User: The target is a bacterial transcriptional regulator of the TraR/DksA family.

Target sequence: MREDEARQRLTRRAAELDEEDRAGAEGRAPVTLQQDSVGRLSRMDAMQQQAMAQAQERRRAAERKRIAAALERLDEGEWGYCLTCGEEIAAKRLEHDPSVATCVRCAAGQD

Starting minibinder, 89 residues: SEEAREFARKLRREGARIARGFAAALLHLNPEEAEEAREESVREFKRFAAREVGKFEDPALKRAAEEIARKKLRFFARLLRHMIEERFQ

Modelled complex:
Amino acid sequence: MREDEARQRLTRRAAELDEEDRAGAEGRAPVTLQQDSVGRLSRMDAMQQQAMAQAQERRRAAERKRIAAALERLDEGEWGYCLTCGEEIAAKRLEHDPSVATCVRCAAGQD
Amino acid sequence: SEEAREFARKLRREGARIARGFAAALLHLNPEEAEEAREESVREFKRFAAREVGKFEDPALKRAAEEIARKKLRFFARLLRHMIEERFQ
């Protein structure tokens, strides 16, 4: 994968995450149950749904940080090298996910 | 050039080694200690880079190596700062 292609994919994915965040923000509002008898169990279900939405927000935020870091590596000429061992990351790994910062060996358990 | 690529690879490997040591130490440091350790790690990498630059006799190669080292040092310093931010955010 060429660096211009990697930048294009990373930029597109960041835009997708921004759109997902806007949609998720609309769904993260506390859910008010429509039943008249709001009880402890109904409040627990609403809290669980809010917790799941917040967990998804955290996952998107983490991916967005990885993308930003990968774009910074592209700008600095450091993209495609493992941050753990310094060696080149396999091309197929970068084609699958251009945001990866580590080679398969370092990711798999030498960490 | 081949010499410039080899120099860049050598710096990359040493930077990664120092960063691994910093990441391990970071687990046991408070924010003030972490910043001091980051500064020490940056000095260590800078000393390594200066020694490797000093091995070049050709002035043009030495200038090219210095530019590469400067760029990699800036990237290294930011990388360690991001590690601190992730640790204490």

What site does the binder face?

Advisor: It faces a largely acidic helix and the loop that follows. Binder helix 3 lies against target Glu72, Glu76, Glu78 and the hydrophobic Leu83, while binder helix 1 meets the target loop from Tyr81 to Glu87. All structures and outcomes here are computed predictions, not experimental measurements.

User: With the start as the working design, what do the binder mutations A16T and R20L do?

Advisor: Ala16 rests on target Cys85, and Arg20 lies against target Thr84, hydrogen-bonding to its backbone. The variant scores far below the working design and has no reliable pose. Leucine's side chain cannot donate that bond, and threonine may crowd the loop; either could be responsible.

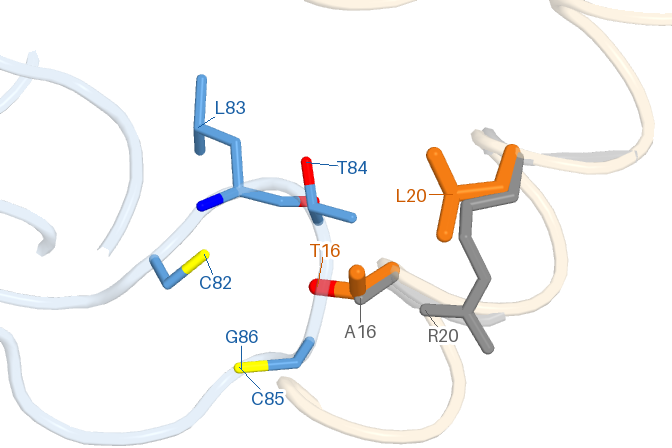
A16T and R20L overlaid on the earlier pose near target Thr84 and Cys85, with old side chains gray, new ones orange and target residues blue. In every panel, a dashed line is a polar contact in that particular model; the text counts only contacts that most of the models share.

User: What about R12F, K72I and H82K?

Advisor: Arg12 leans on target Tyr81, Lys72 forms a salt bridge with target Glu78, and His82 grazes target Glu72. Predicted affinity falls sharply, leaving the binder's placement uncertain. Removing positive charges beside an acidic surface is a plausible cause.

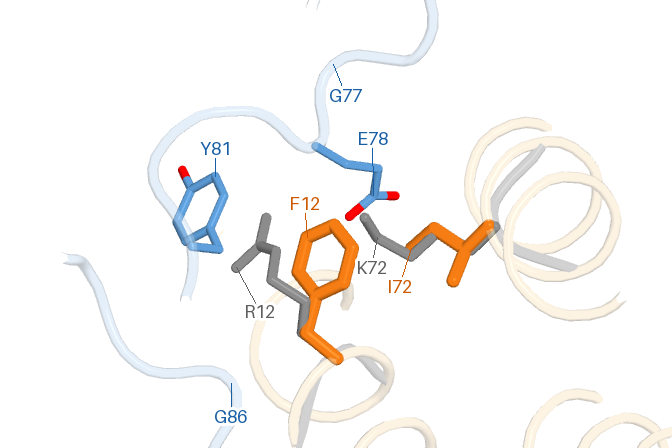
R12F and K72I overlaid on the earlier pose, near target Glu78 and Tyr81.

User: And R12K, L79R and E86L?

Advisor: Arg12 touches target Tyr81, Leu79 meets target Leu83, and Glu86 pairs with target Lys65. The modelled interaction gets much weaker, with no dependable arrangement. A charge against Leu83 or the missing acid opposite Lys65 could contribute, as could shortening binder residue 12.

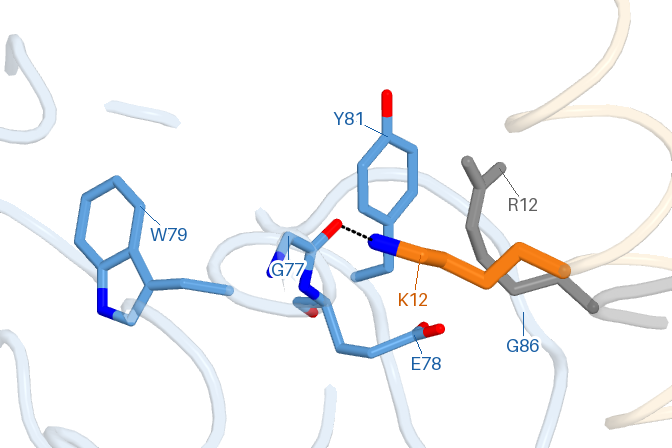
R12K beside target Glu78 and Tyr81.

User: How do K71L, F75A and R78K fare?

Advisor: Lys71 hydrogen-bonds to the backbone of target Glu76. Phe75 nestles among target Arg73, Glu76, Glu78 and Leu83, and Arg78 bridges target Glu72 and Glu76. The predicted effect is strongly negative, and no clear pose emerges. Alanine probably leaves the ring's space empty, though the other mutations may matter too.

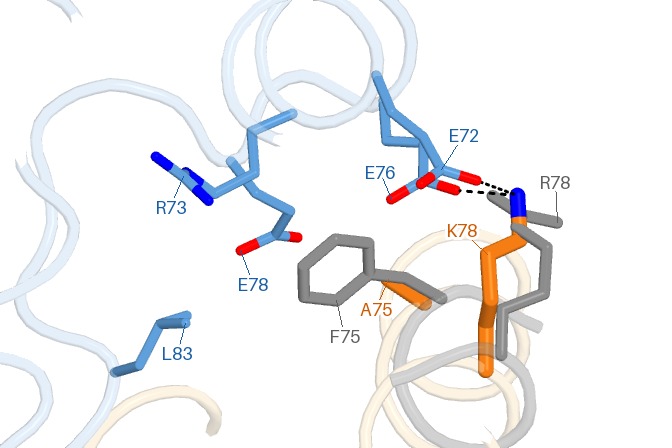
F75A and R78K near target Glu72, Glu76 and Leu83.

User: What does F75V do alone?

Advisor: The Phe75 ring lies between target Leu83 and the neighboring charged side chains. Predicted affinity falls steeply, and the complex cannot be modelled with confidence. Hydrophobicity alone seems insufficient: short, branched valine lacks the ring's reach and flat face.

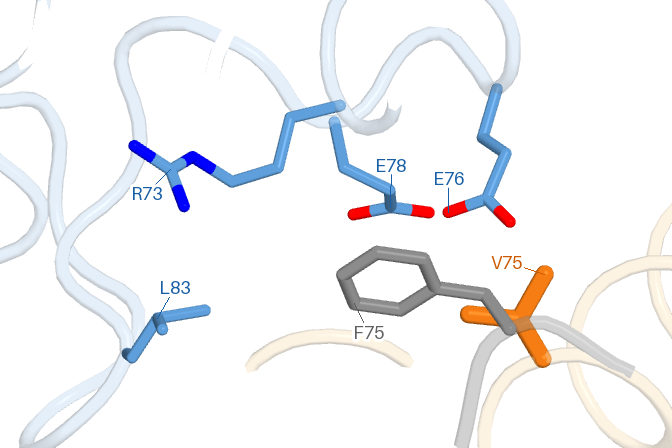
F75V among target Arg73, Glu76, Glu78 and Leu83.

User: What about R20Q, F75N and R78Y?

Advisor: Arg20 holds the backbone of target Thr84, Phe75 sits beside target Leu83, and Arg78 pairs with target Glu72 and Glu76. This variant scores far below the working design, without a trustworthy pose. Lost ring packing and lost charge pairing are both likely contributors.

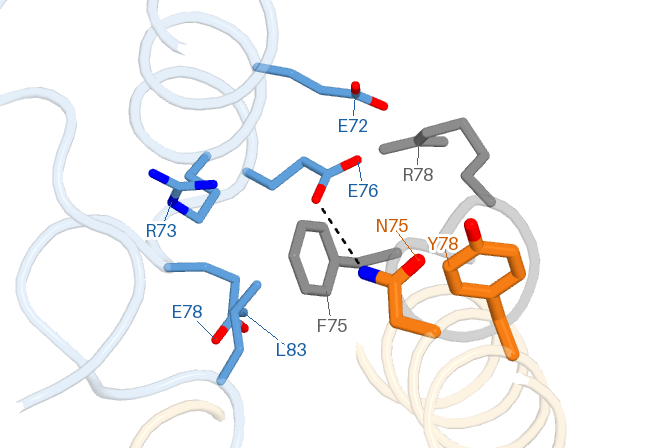
F75N and R78Y near target Glu72, Glu76 and Leu83.

User: And L79Y?

Advisor: Leu79 rests against target Leu83. Predicted affinity rises, and this variant becomes the working design. Tyr79 keeps that contact, while binder Arg74 gains a salt bridge to target Glu76. The ring may give Leu83 a broader surface and settle helix 3 more favorably.

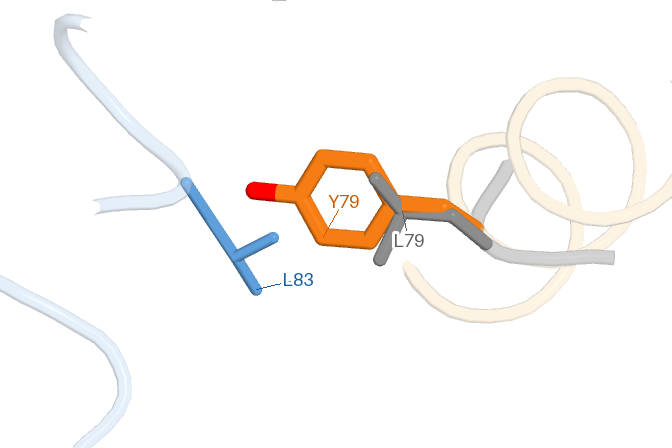
L79Y beside target Leu83.

User: What do R74K and F75D do?

Advisor: Arg74 has that bridge to target Glu76, and Phe75 still sits between the target's glutamates and Leu83. The modelled interaction gets far weaker, and the pose becomes uncertain. Aspartate probably sacrifices packing and repels the nearby acids, although its effect is not separated from R74K.

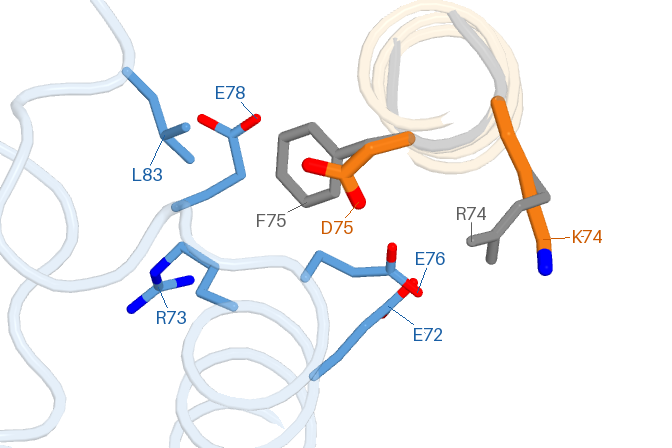
F75D and R74K overlaid on the earlier pose, near target Glu76, Glu78 and Leu83.

User: How about R12V with Y79M?

Advisor: Arg12 contacts target Tyr81, and Tyr79 contacts target Leu83. The predicted effect is large and negative, with no reliable placement. Valine may be too short to reach the loop, and flexible methionine may substitute poorly for a ring.

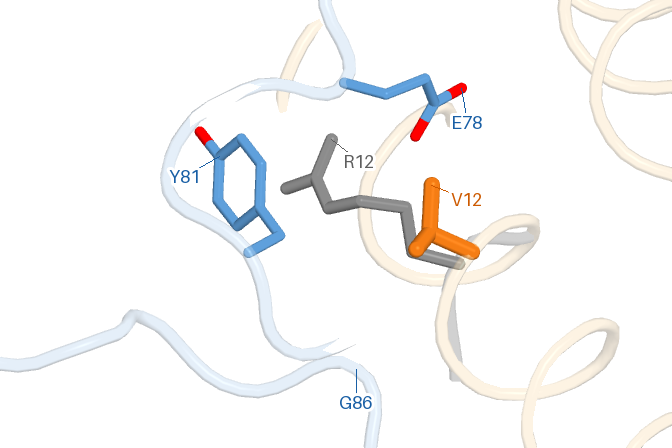
R12V overlaid on the earlier pose, near target Glu78, Tyr81 and Gly86.

User: What about E33G and K71R?

Advisor: Glu33, on helix 2, has no lasting target contact, and Lys71 now only brushes target Glu76. The variant scores above the working design, so both mutations carry forward. Gly33 still has no steady partner, and Arg71 lightly touches target Asp75 and Glu76. Arginine may suit this acidic edge, but such faint contacts do not explain the gain.

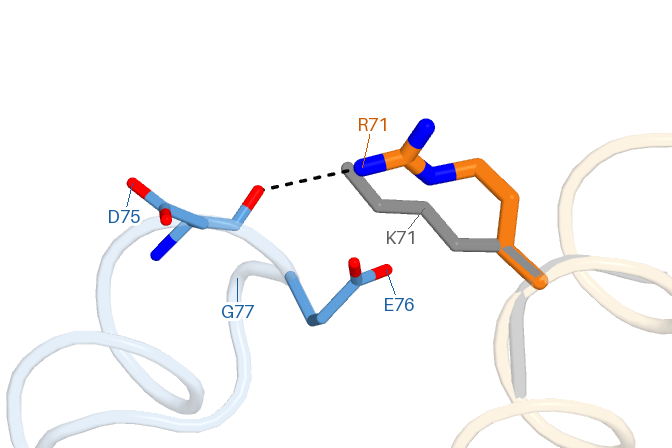
K71R near target Asp75 and Glu76.

User: And R9H, R70E and E86D?

Advisor: In the working design, none of Arg9, Arg70 and Glu86 touches the target consistently. The modelled interaction gets stronger, and all three mutations are kept. Asp86 forms a salt bridge with target Lys65, His9 skims target Gly86 and Glu87, and Glu70 finds no steady partner. The shorter acid may position its charge better, though no mutation is isolated here.

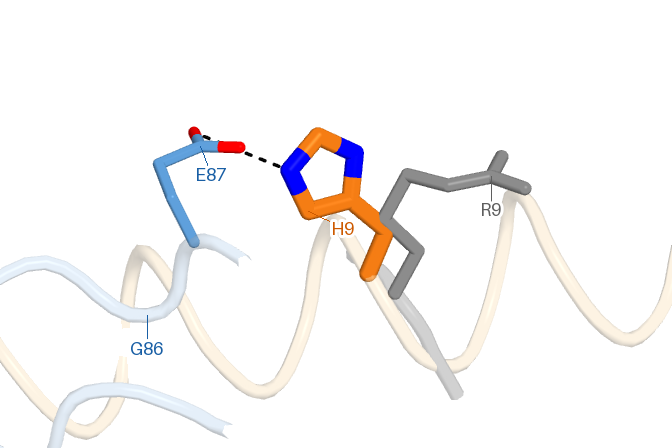
R9H near target Gly86 and Glu87.

User: What happens with R20N and R71L?

Advisor: Arg20 lies along target Thr84 and bonds to its backbone, while Arg71 now bonds to the backbone of target Glu76. Predicted affinity falls a long way. Asn20 retains the hydrogen bond without the packing, and Leu71 loses steady contact. Either loss could matter, so preserving the Thr84 bond is apparently not enough.

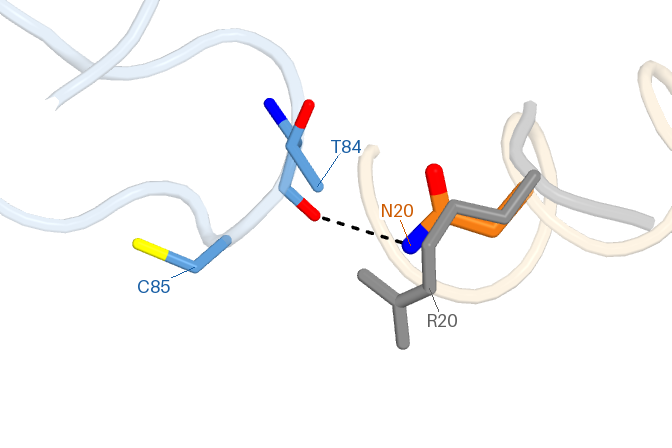
R20N beside target Thr84 and Cys85.

User: What does R12Q do alone?

Advisor: Arg12 now forms a salt bridge with target Glu78 and rests on target Tyr81 and Gly86. The variant scores far below the working design and yields no convincing pose. Glutamine is polar but shorter and neutral, suggesting that this position needs arginine's charge, reach or both.

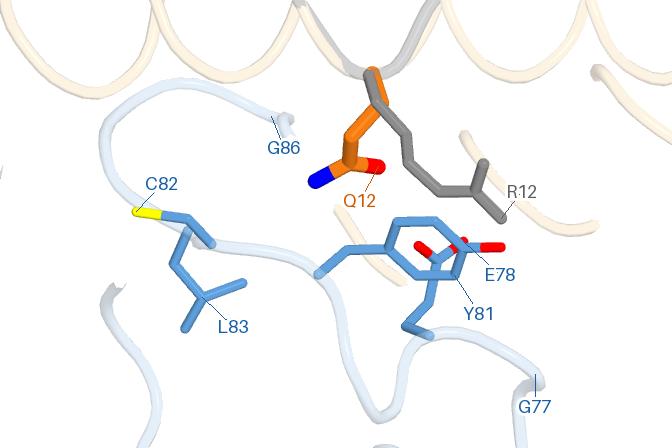
R12Q overlaid on the earlier pose, near target Glu78, Tyr81 and Gly86.

User: How about A16Y and R78K?

Advisor: Ala16 sits on target Cys85, and Arg78 bridges target Glu72 and Glu76. The predicted effect is strongly negative. Lys78 preserves those bridges, and Tyr16 hydrogen-bonds to target Glu78 while touching target Cys82, Leu83 and Gly86. However, binder Phe75 loses its contact with Leu83. The bulky tyrosine may gain its contacts at the expense of more valuable packing.

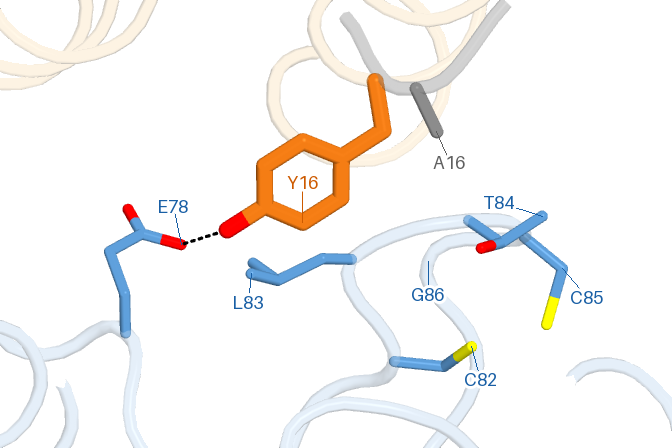
A16Y near target Glu78, Leu83 and Cys85.

User: And R13E, F75K and R78K?

Advisor: Arg13 only grazes target Cys85, Gly86 and Glu87. Phe75 occupies its niche by target Leu83, and Arg78 pairs with target Glu72 and Glu76. The modelled interaction gets much weaker, with no dependable pose. Lysine probably cannot replace the ring even among acids, and binder Glu13 may repel target Glu87.

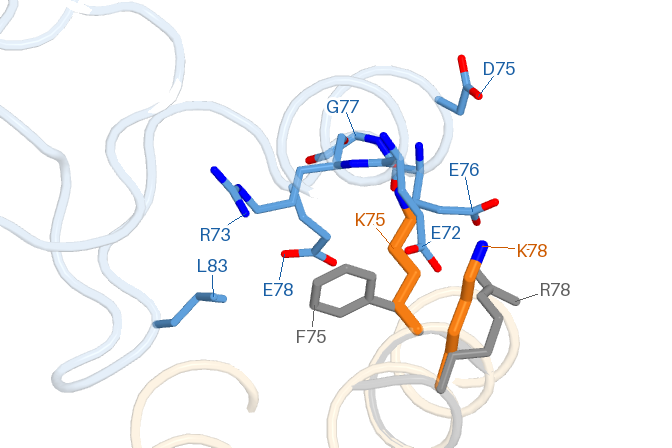
F75K and R78K overlaid on the earlier pose, near target Glu72, Glu76 and Leu83.

User: What do R78Y and Y79V do?

Advisor: Arg78 bridges target Glu72 and Glu76, and Tyr79 lies against target Leu83. Predicted affinity falls greatly. Tyr78 merely rests on Glu72, and Val79 has no consistent contact. Binder Lys72 gains packing against target Glu78, but binder His82 loses a hydrogen bond to target Glu72. The lost bridges, bond and ring contact likely outweigh the new packing.

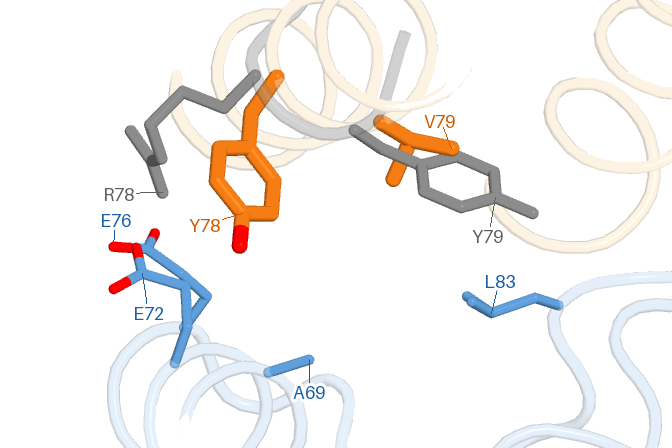
R78Y and Y79V near target Glu72, Glu76 and Leu83.

User: Which design comes out best, and what does this target want from a binder?

Advisor: The best carries R9H, E33G, R70E, K71R, L79Y and E86D. It scores far above the start, with a confidently predicted interface.

Final sequence: SEEAREFAHKLRREGARIARGFAAALLHLNPEGAEEAREESVREFKRFAAREVGKFEDPALKRAAEEIAERKLRFFARYLRHMIEDRFQ

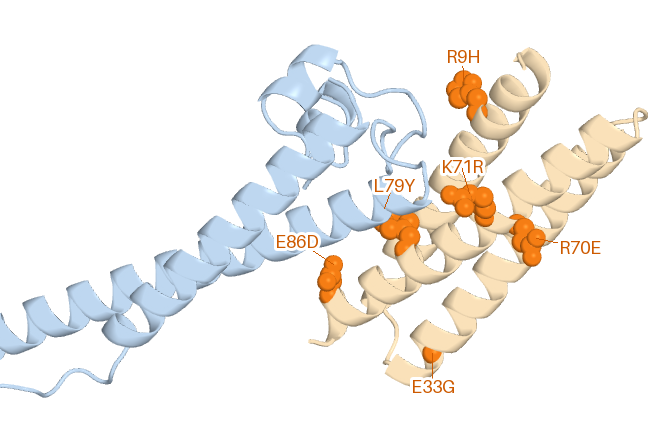
The whole final complex, with the target pale blue, the binder pale orange and side chains that differ from the start as orange spheres.

The predictions favor an aromatic center on binder helix 3, with Phe75 and Tyr79 against target Leu83, plus Arg12 on helix 1 reaching target Glu78 and Tyr81. Single mutations support each of these choices.

Evidence for the surrounding positions comes from combined mutations and is less certain. It favors positive side chains at binder positions 72 and 78 facing the target's glutamates, arginines at 20 and 71 bonding to the target backbone, and a small residue at 16 against target Cys85. Binder His82 and Asp86 complete the modelled interface, meeting target Glu72 and Lys65 respectively.

The predictions argue against replacing the binder's ring at 75 with small or charged residues, adding bulk at 16, or stripping positive charge from the contact face. Extra contacts appear to be a poor trade when they disturb the packing around target Leu83.